# A minibinder against a DUF3846 domain-containing protein

The target is a DUF3846 domain-containing protein from Frankiaceae.

Target sequence: MLVPADPLLPVRPVDHDETSLRAAQALVGGPIEPIGLTRPAATLYVNQNGKPDGLPRNGRATLLTWVHVQQLRGQDVIVGDAYLAGPERRGLDTDTPAALLAVLTGTAVQVQTRSRRRRRWMTLPSTVGMVYDEPFDAYATALLALDDQDILDVRVIPTGQT

Starting binder sequence: DEEEELFEALAAVLDDDRLSYRQQYDIMMAQFRRVYPGGSAAELLDFLRKLLPSDEIADFVIELPLNPDGEPDADDEERRRRRRRRR

Computed backbone of the complex, before any changes:
């Protein structure tokens, strides 16, 4: 999936060979750098030279990365167009995981938190019954839930999933 | 009613282009908690979804941990440009 830095351009599937290094470089506009995501395992490819080349901040890719990569949360931003795929196998990209596609292309997602006290994933109470037309709104809400010191982690999942 | 008055107050803070993201956030949290005691940042954000497009919400959430001292910068000017384009 392509996640453009320009917020006016839609997040979209890519119709050509997504295992090709040249295709990934063309999509991000230069040499690629992989960022490993978790829950599910996936890879976000970005332009390795994006910051030196002054590429614009990618708000959607930054929100996605901050939910899925705890070490980058609040520490670093994603710049330029980003290409989302599955986990790398032998230096090649794979297809985007179905669970992540469901979140990013679905209209019914929920925000969950894990607190210091309970350690289980629970739907964020203030979001019960909410419909997120834009999944990145759910990602933004999830990240701000971390303002509560009792919240250890956050996630965005399809509403029907436990 | 109180909710409509809150909506108007938050919109006025967001329209004040002299304020940084941090300053807007602090004022809006105080106003929100006056109406909803104990209100959370996530609850404020859900209220703000009625006022801002998703890309501006994203910028807001990203900027808070990156600019904790509230100093105006290039991102404030970019936010103002995006608001002008939408008018």
């Amino acid at each position: 999936m392509l996640v453009p830095a320009d917020p006016l351009l839609p997040v979209r599937p890519v119709d050509h060979d997504e295992t090709s290094l040249r295709a990934a470089q063309a999509l991000v506009g230069g040499p690629i750098e992989p960022i490993g995501l978790t829950r599910p395992a996936a890879t976000l490819y970005v332009n390795q030279n994006g910051k030196p080349d002054g590429l614009p901040r990618n708000g959607r890719a930054t929100l996605l990365t901050w939910v899925h990569v705890q070490q980058l949360r609040g520490q670093d931003v994603i710049v330029g167009d980003a290409y989302l795929a599955g986990p790398e196998r032998r230096g090649l990209d794979t297809d985007t995981p179905a669970a992540l596609l469901a979140v990013l292309t679905g209209t019914a997602v929920q925000v969950q938190t894990r607190s210091r006290r309970r350690r289980r994933w629970m739907t964020l109470p203030s979001t019960v019954g909410m419909v997120y037309d834009e999944p990145f709104d759910a990602y933004a809400t999830a990240l701000l839930a971390l303002d509560d010191q009792d919240i250890l982690d956050v996630r965005v999942i399809p509403t029907g999933q436990t | 009613d109180e909710e409509e008055e809150l909506f108007e107050a938050l919109a006025a803070v967001l329209d004040d282009d002299r304020l940084s993201y941090r300053q807007q956030y602090d004022i809006m949290m105080a106003q929100f908690r006056r109406v909803y005691p104990g209100g959370s940042a996530a609850e404020l954000l859900d209220f703000l979804r009625k006022l801002l497009p998703s890309d501006e919400i994203a910028d807001f959430v990203i900027e808070l941990p990156l600019n904790p001292d509230g100093e105006p910068d290039a991102d404030d000017e970019e936010r103002r440009r995006r608001r002008r384009r939408r008018r």

The structures described here are computed rather than measured, so every effect on binding should be read as a prediction.

## Binder helices facing the target's Leu63 and Leu144

The first step changes alanine 41 to arginine in helix 3 of the binder, where the alanine rests against the target's Leu144 and Asp147. The variant is predicted to bind more weakly than the starting design, which remains the baseline. Arg41 forms a salt bridge with Asp147 but leaves Leu144. The binder also loses the hydrogen bond from its Tyr25 to Asp147, and its Glu43 and Leu45 part from the target's Ser126 and Thr141, respectively. The new charge pair probably cannot repay the close fit that a small side chain allows.

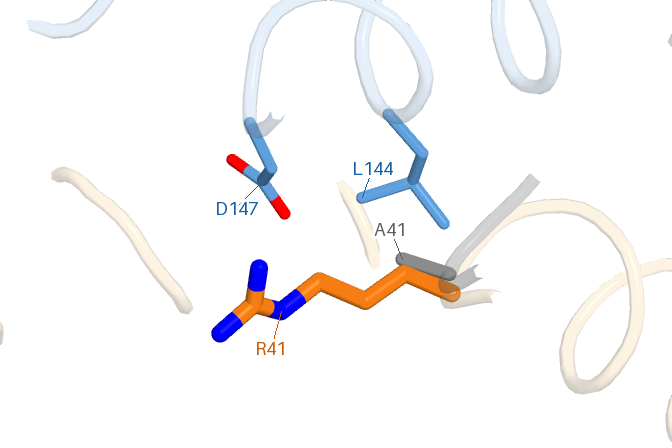
Alanine 41 to arginine, with the old side chain in gray, the new one in orange and the target's Leu144 and Asp147 in blue. The close-ups each come from a single predicted structure, whose polar contacts are dashed; the text counts only contacts that most of the models share.

In binder helix 4, Val61 sits among the target's Leu63, Ala140, Leu143 and Leu144. Changing valine 61 to phenylalanine puts the design far behind the baseline in the prediction. No reliable bound arrangement emerges, so there are no new contacts to interpret. Both residues are hydrophobic, which suggests that the aromatic ring is too large for the available space.

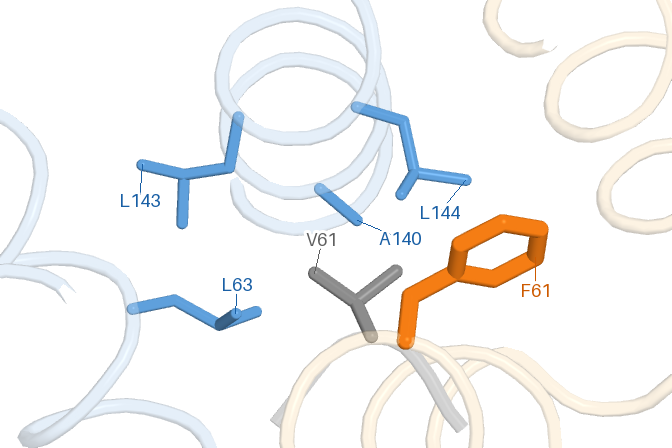
Valine 61 to phenylalanine, overlaid on the baseline pose with the target's Leu63, Ala140, Leu143 and Leu144.

The next step, valine 61 to proline, places a more compact residue against the same nonpolar patch. This variant underperforms severely in silico and cannot be placed on the target with confidence. Proline lacks the backbone amide hydrogen used in helical hydrogen bonding, so it may distort helix 4 as well as alter the packing.

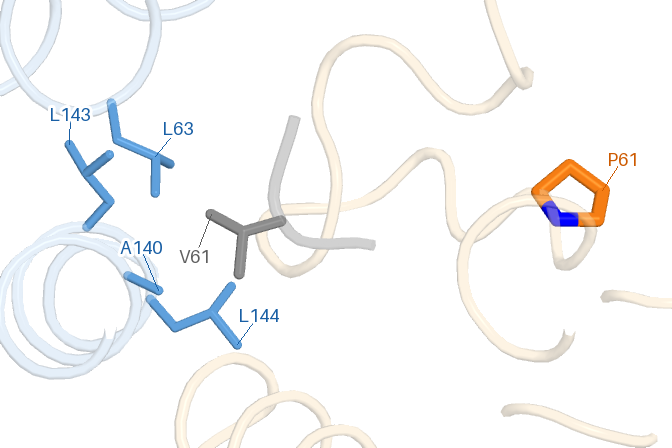
Valine 61 to proline, laid onto the baseline pose beside the target's Leu63, Ala140, Leu143 and Leu144.

Binder helix 2 reaches the target's Asp147 through a hydrogen bond from Tyr25. With the substitution of tyrosine 25 to asparagine, the design is predicted to bind much more weakly, and its position on the target becomes uncertain. Asparagine can also donate hydrogen bonds, but it is probably too short to span this gap, and it lacks the packing surface of a ring.

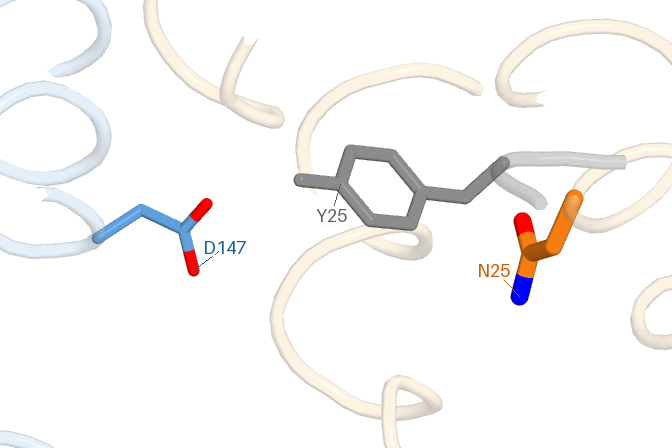
Tyrosine 25 to asparagine, superimposed on the baseline pose near the target's Asp147.

Back in helix 4, the binder's Ala58 touches the target's Leu63. The change of alanine 58 to glutamate comes out far behind in the prediction, with no dependable model of the complex. A likely reason is that it presses a larger, charged group against a leucine, which cannot replace the water that a carboxylate gives up on burial.

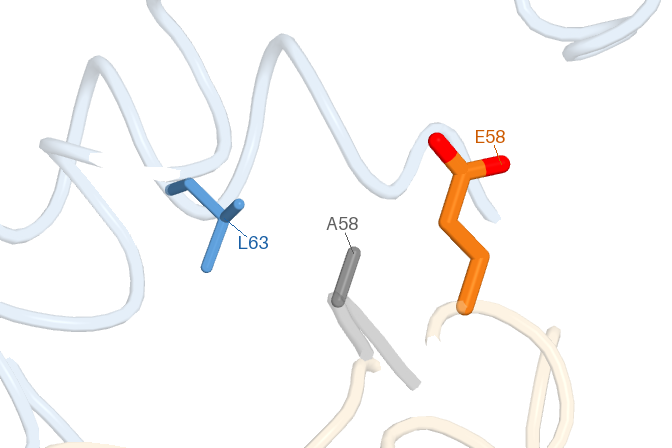
Alanine 58 to glutamate, overlaid on the baseline pose next to the target's Leu63.

The following step changes leucine 45 to glutamine in binder helix 3, where the leucine lies across the target's Ala140, Thr141 and Leu144. Predicted binding is much weaker, and no convincing pose is found. Because glutamine is roughly as large as leucine, the result points to a polar amide being poorly suited to this largely nonpolar surface.

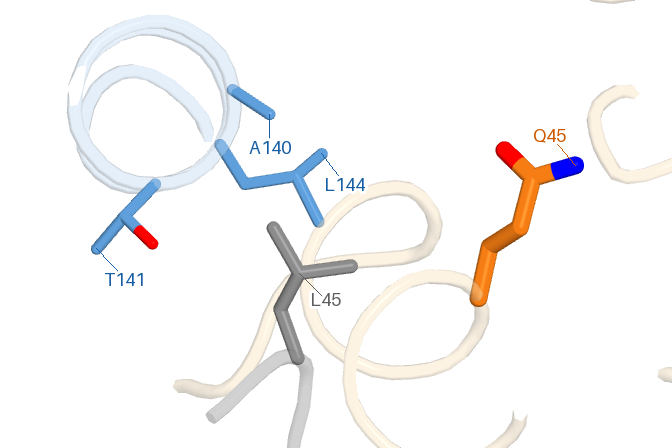
Leucine 45 to glutamine, placed in the baseline pose with the target's Ala140, Thr141 and Leu144.

Ile62, in binder helix 4, nestles among the target's Arg57, Gly59, Thr62, Leu63 and Trp66. On changing isoleucine 62 to phenylalanine, the design underperforms by a wide margin in silico. Its placement is too uncertain for new contacts to be assigned. The site may be shaped for a branched aliphatic side chain and unable to admit a longer, flat ring.

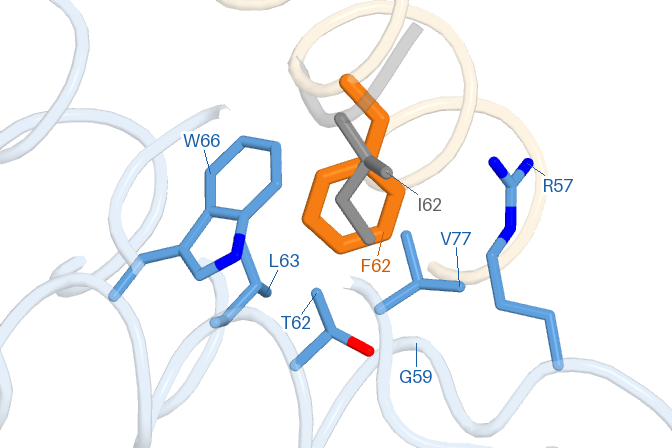
Isoleucine 62 to phenylalanine, with the target's Arg57, Gly59, Thr62, Leu63, Trp66 and Val77.

The substitution of leucine 45 to threonine returns to the helix 3 contact with the target's Ala140, Thr141 and Leu144. The variant is predicted to bind far more weakly and has no well-defined bound position. Threonine is shorter than leucine and less favorable in a helix, and, like glutamine, it may bring a polar group to a place where hydrocarbon fits better.

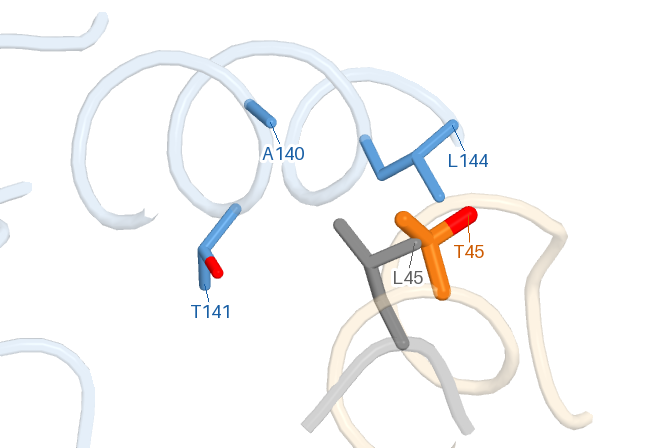
Leucine 45 to threonine, laid onto the baseline pose against the target's Ala140, Thr141 and Leu144.

The binder's Ile57, in helix 4, only grazes the target's Ala140. Changing isoleucine 57 to histidine leaves the design far behind in the prediction, without a trustworthy pose. So slight a contact does not explain the loss. The isoleucine may support the binder's own fold, or a polar ring may be hard to accommodate so near the interface.

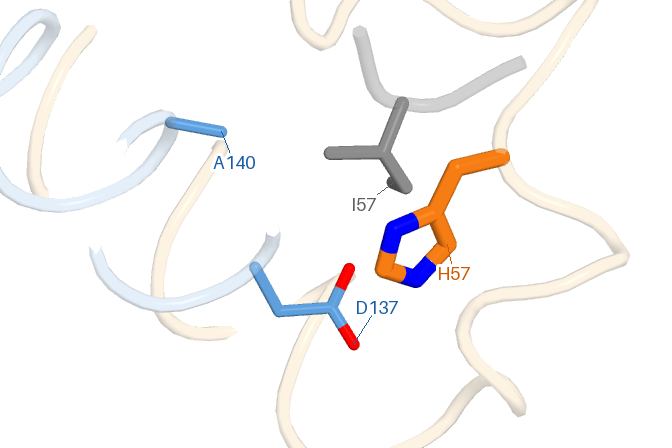
Isoleucine 57 to histidine, superimposed on the baseline pose with the target's Asp137 and Ala140.

## The target surface around Arg57 and Trp66

The baseline is still the starting design, in which Glu63 of helix 4 lies against the target's Arg57 and forms a salt bridge with it. The step from glutamate 63 to leucine underperforms heavily in silico, and the modeled complex is unreliable. Leucine cannot keep the charge pair, although the contacts alone do not establish that this accounts for so large a drop.

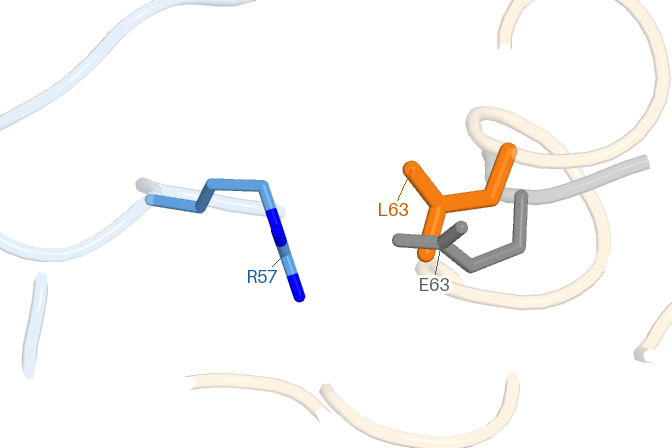
Glutamate 63 to leucine, shown with the target's Arg57.

Further along helix 4, the binder's Pro65 touches the target's Trp66 and Gly74. With the change of proline 65 to arginine, the design is predicted to bind more tightly. Arg65 keeps those contacts and extends to the target's Arg73 and Leu146, while the neighboring binder residue Leu66 now also meets Gly74. No salt bridge appears for Arg65, so the benefit plausibly comes from its long side chain covering more surface, perhaps helped by removing a proline from the helix. This variant becomes the baseline.

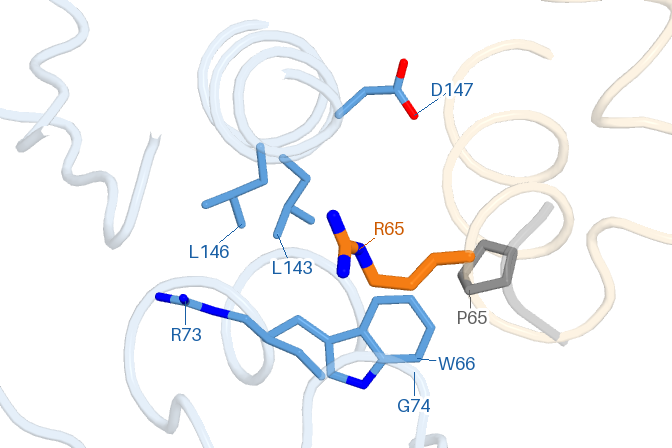
Proline 65 to arginine, with the target's Trp66, Arg73, Gly74, Leu143, Leu146 and Asp147.

## Binder helix 3 and the target from Ser126 to Leu144

In the baseline carrying Arg65, the binder's Asp46 makes only glancing contact with the target's Met130 and Tyr132. The substitution of aspartate 46 to glutamine comes out ahead in the prediction. Gln46 lies against Met130 and forms a hydrogen bond to the backbone of the target's Val131, probably because it reaches further than aspartate and its amide can donate as well as accept hydrogen bonds.

The surrounding contacts shift too. The binder's Ala42 and Glu43 now touch Met130, and its Ser54 gains a hydrogen bond to the target's Glu134. In exchange, its Tyr25 and Glu43 no longer rest against the target's Asp147 and Ser126, respectively, and its Arg49 loses a hydrogen bond to the backbone of the target's Asp137. Gln46 is carried forward alongside Arg65.

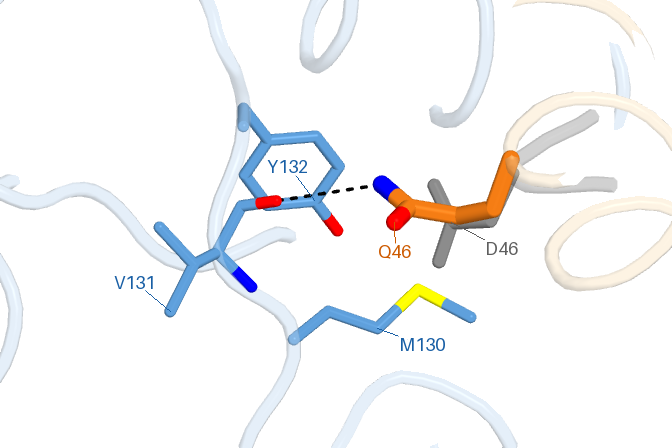
Aspartate 46 to glutamine, beside the target's Met130, Val131 and Tyr132.

The next step changes glutamate 43 to aspartate, shortening a binder side chain that now leans on the target's Met130. Relative to the new baseline, the variant is predicted to bind more weakly. Asp43 trades Met130 for a hydrogen bond to the target's Ser126. The binder's Tyr25 regains its packing and hydrogen bond with the target's Asp147, and its Arg49 meets the target's Tyr132. However, the binder loses a salt bridge from Arg22 to Asp147, the contact from Ala42 to Met130 and the hydrogen bond from Ser54 to Glu134. Since the charge is unchanged, the longer side chain seems to support a better overall set of contacts.

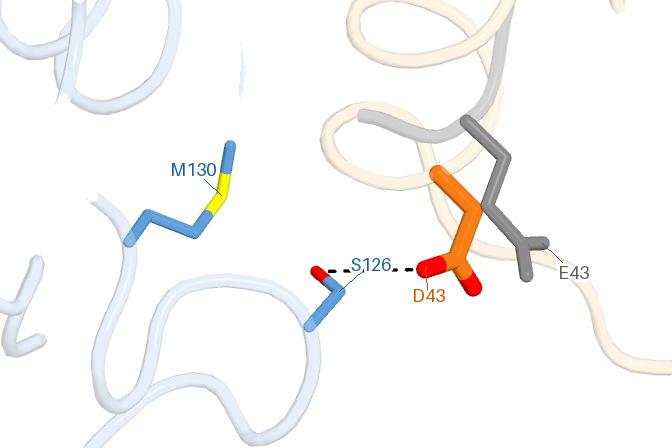
Glutamate 43 to aspartate, with the target's Ser126 and Met130.

The binder's Leu45 still spans the target's Ala140, Thr141 and Leu144 in this baseline. Changing leucine 45 to alanine gives a design that underperforms in silico. Ala45 reaches only Thr141. The binder's Ala42 and Glu43 leave the target's Met130, and its Ser54 loses the bond to Glu134, while Glu43 returns to the target's Ser126 and Tyr25 again touches and hydrogen-bonds to the target's Asp147. A methyl group is presumably too small to cover the patch. The penalty is milder than with glutamine or threonine, consistent with an added cost for polarity, although those steps use a different baseline.

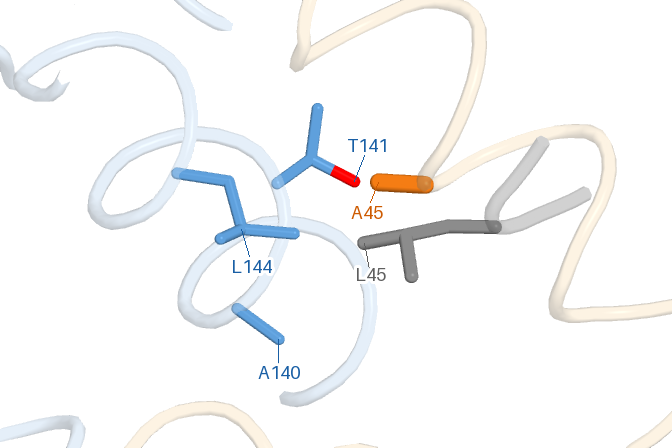
Leucine 45 to alanine, with the target's Ala140, Thr141 and Leu144.

## Binder helix 4 beside the target's Arg57

The substitution of glutamate 63 to methionine replaces a binder residue that forms a salt bridge with the target's Arg57. The variant comes out about level in the prediction, and the baseline is retained. Met63 only brushes Arg57, and the binder's Arg79 now lies near that like charge. The binder's Val61 and Arg65 gain contact with the target's Leu143, while its Leu45 and Arg65 lose the target's Ala140 and Arg73, respectively. These shifts may offset one another. The salt bridge thus appears dispensable here, and the contrast with leucine could reflect either methionine's flexibility or the support of Arg65 and Gln46.

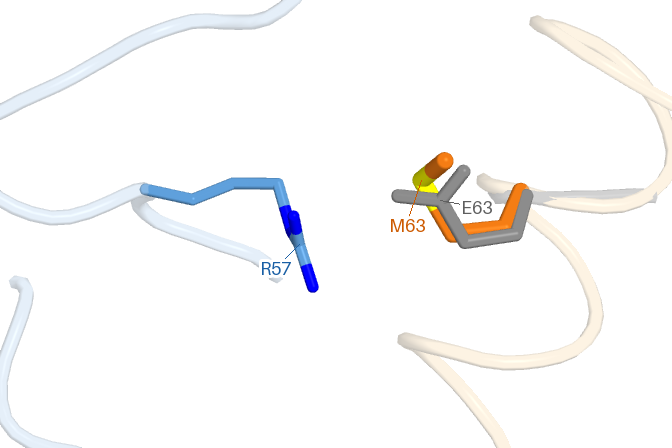
Glutamate 63 to methionine, shown with the target's Arg57.

## The interface as a whole

The best design combines proline 65 to arginine with aspartate 46 to glutamine. It far outperforms the starting design in silico, and its interface is modeled with confidence.

Final binder sequence: DEEEELFEALAAVLDDDRLSYRQQYDIMMAQFRRVYPGGSAAELLQFLRKLLPSDEIADFVIELRLNPDGEPDADDEERRRRRRRRR

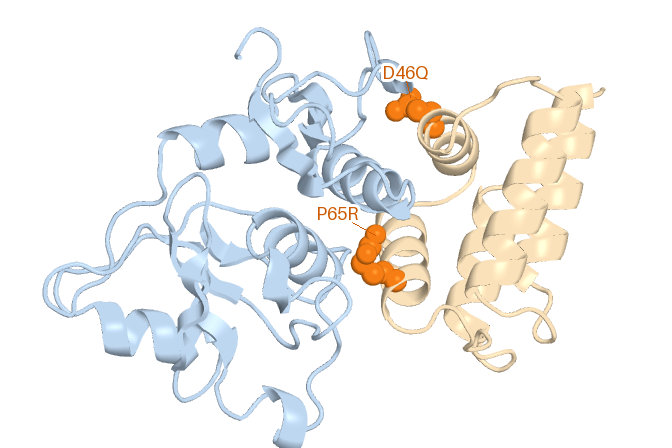
The final complex, with the target in pale blue, the binder in pale orange and the substituted side chains, Gln46 and Arg65, as orange spheres.

The predictions favor a closely fitted nonpolar center on the binder: Leu45 against the target's Ala140, Thr141 and Leu144, Val61 against its Ala140, and Ile62 beside its Leu63 and Trp66. Small side chains suit binder positions 41 and 58, and Tyr25 and Ile57 appear worth keeping.

Around this center, the predictions favor long polar side chains, with Arg65 along the target's Trp66 and Leu146, Gln46 reaching the backbone of its Val131, and Glu43 against its Met130. In the model, the binder's Arg22 and Arg49 pair with the target's Asp147 and Asp137, and its Asp59 and Glu63 with the target's Arg57, although methionine is tolerated at position 63. The binder changes they disfavor are aromatic bulk at 61 or 62, proline at 61, polar or undersized residues at 45, large charged residues at 41 or 58 and, at least in the starting design, leucine at 63.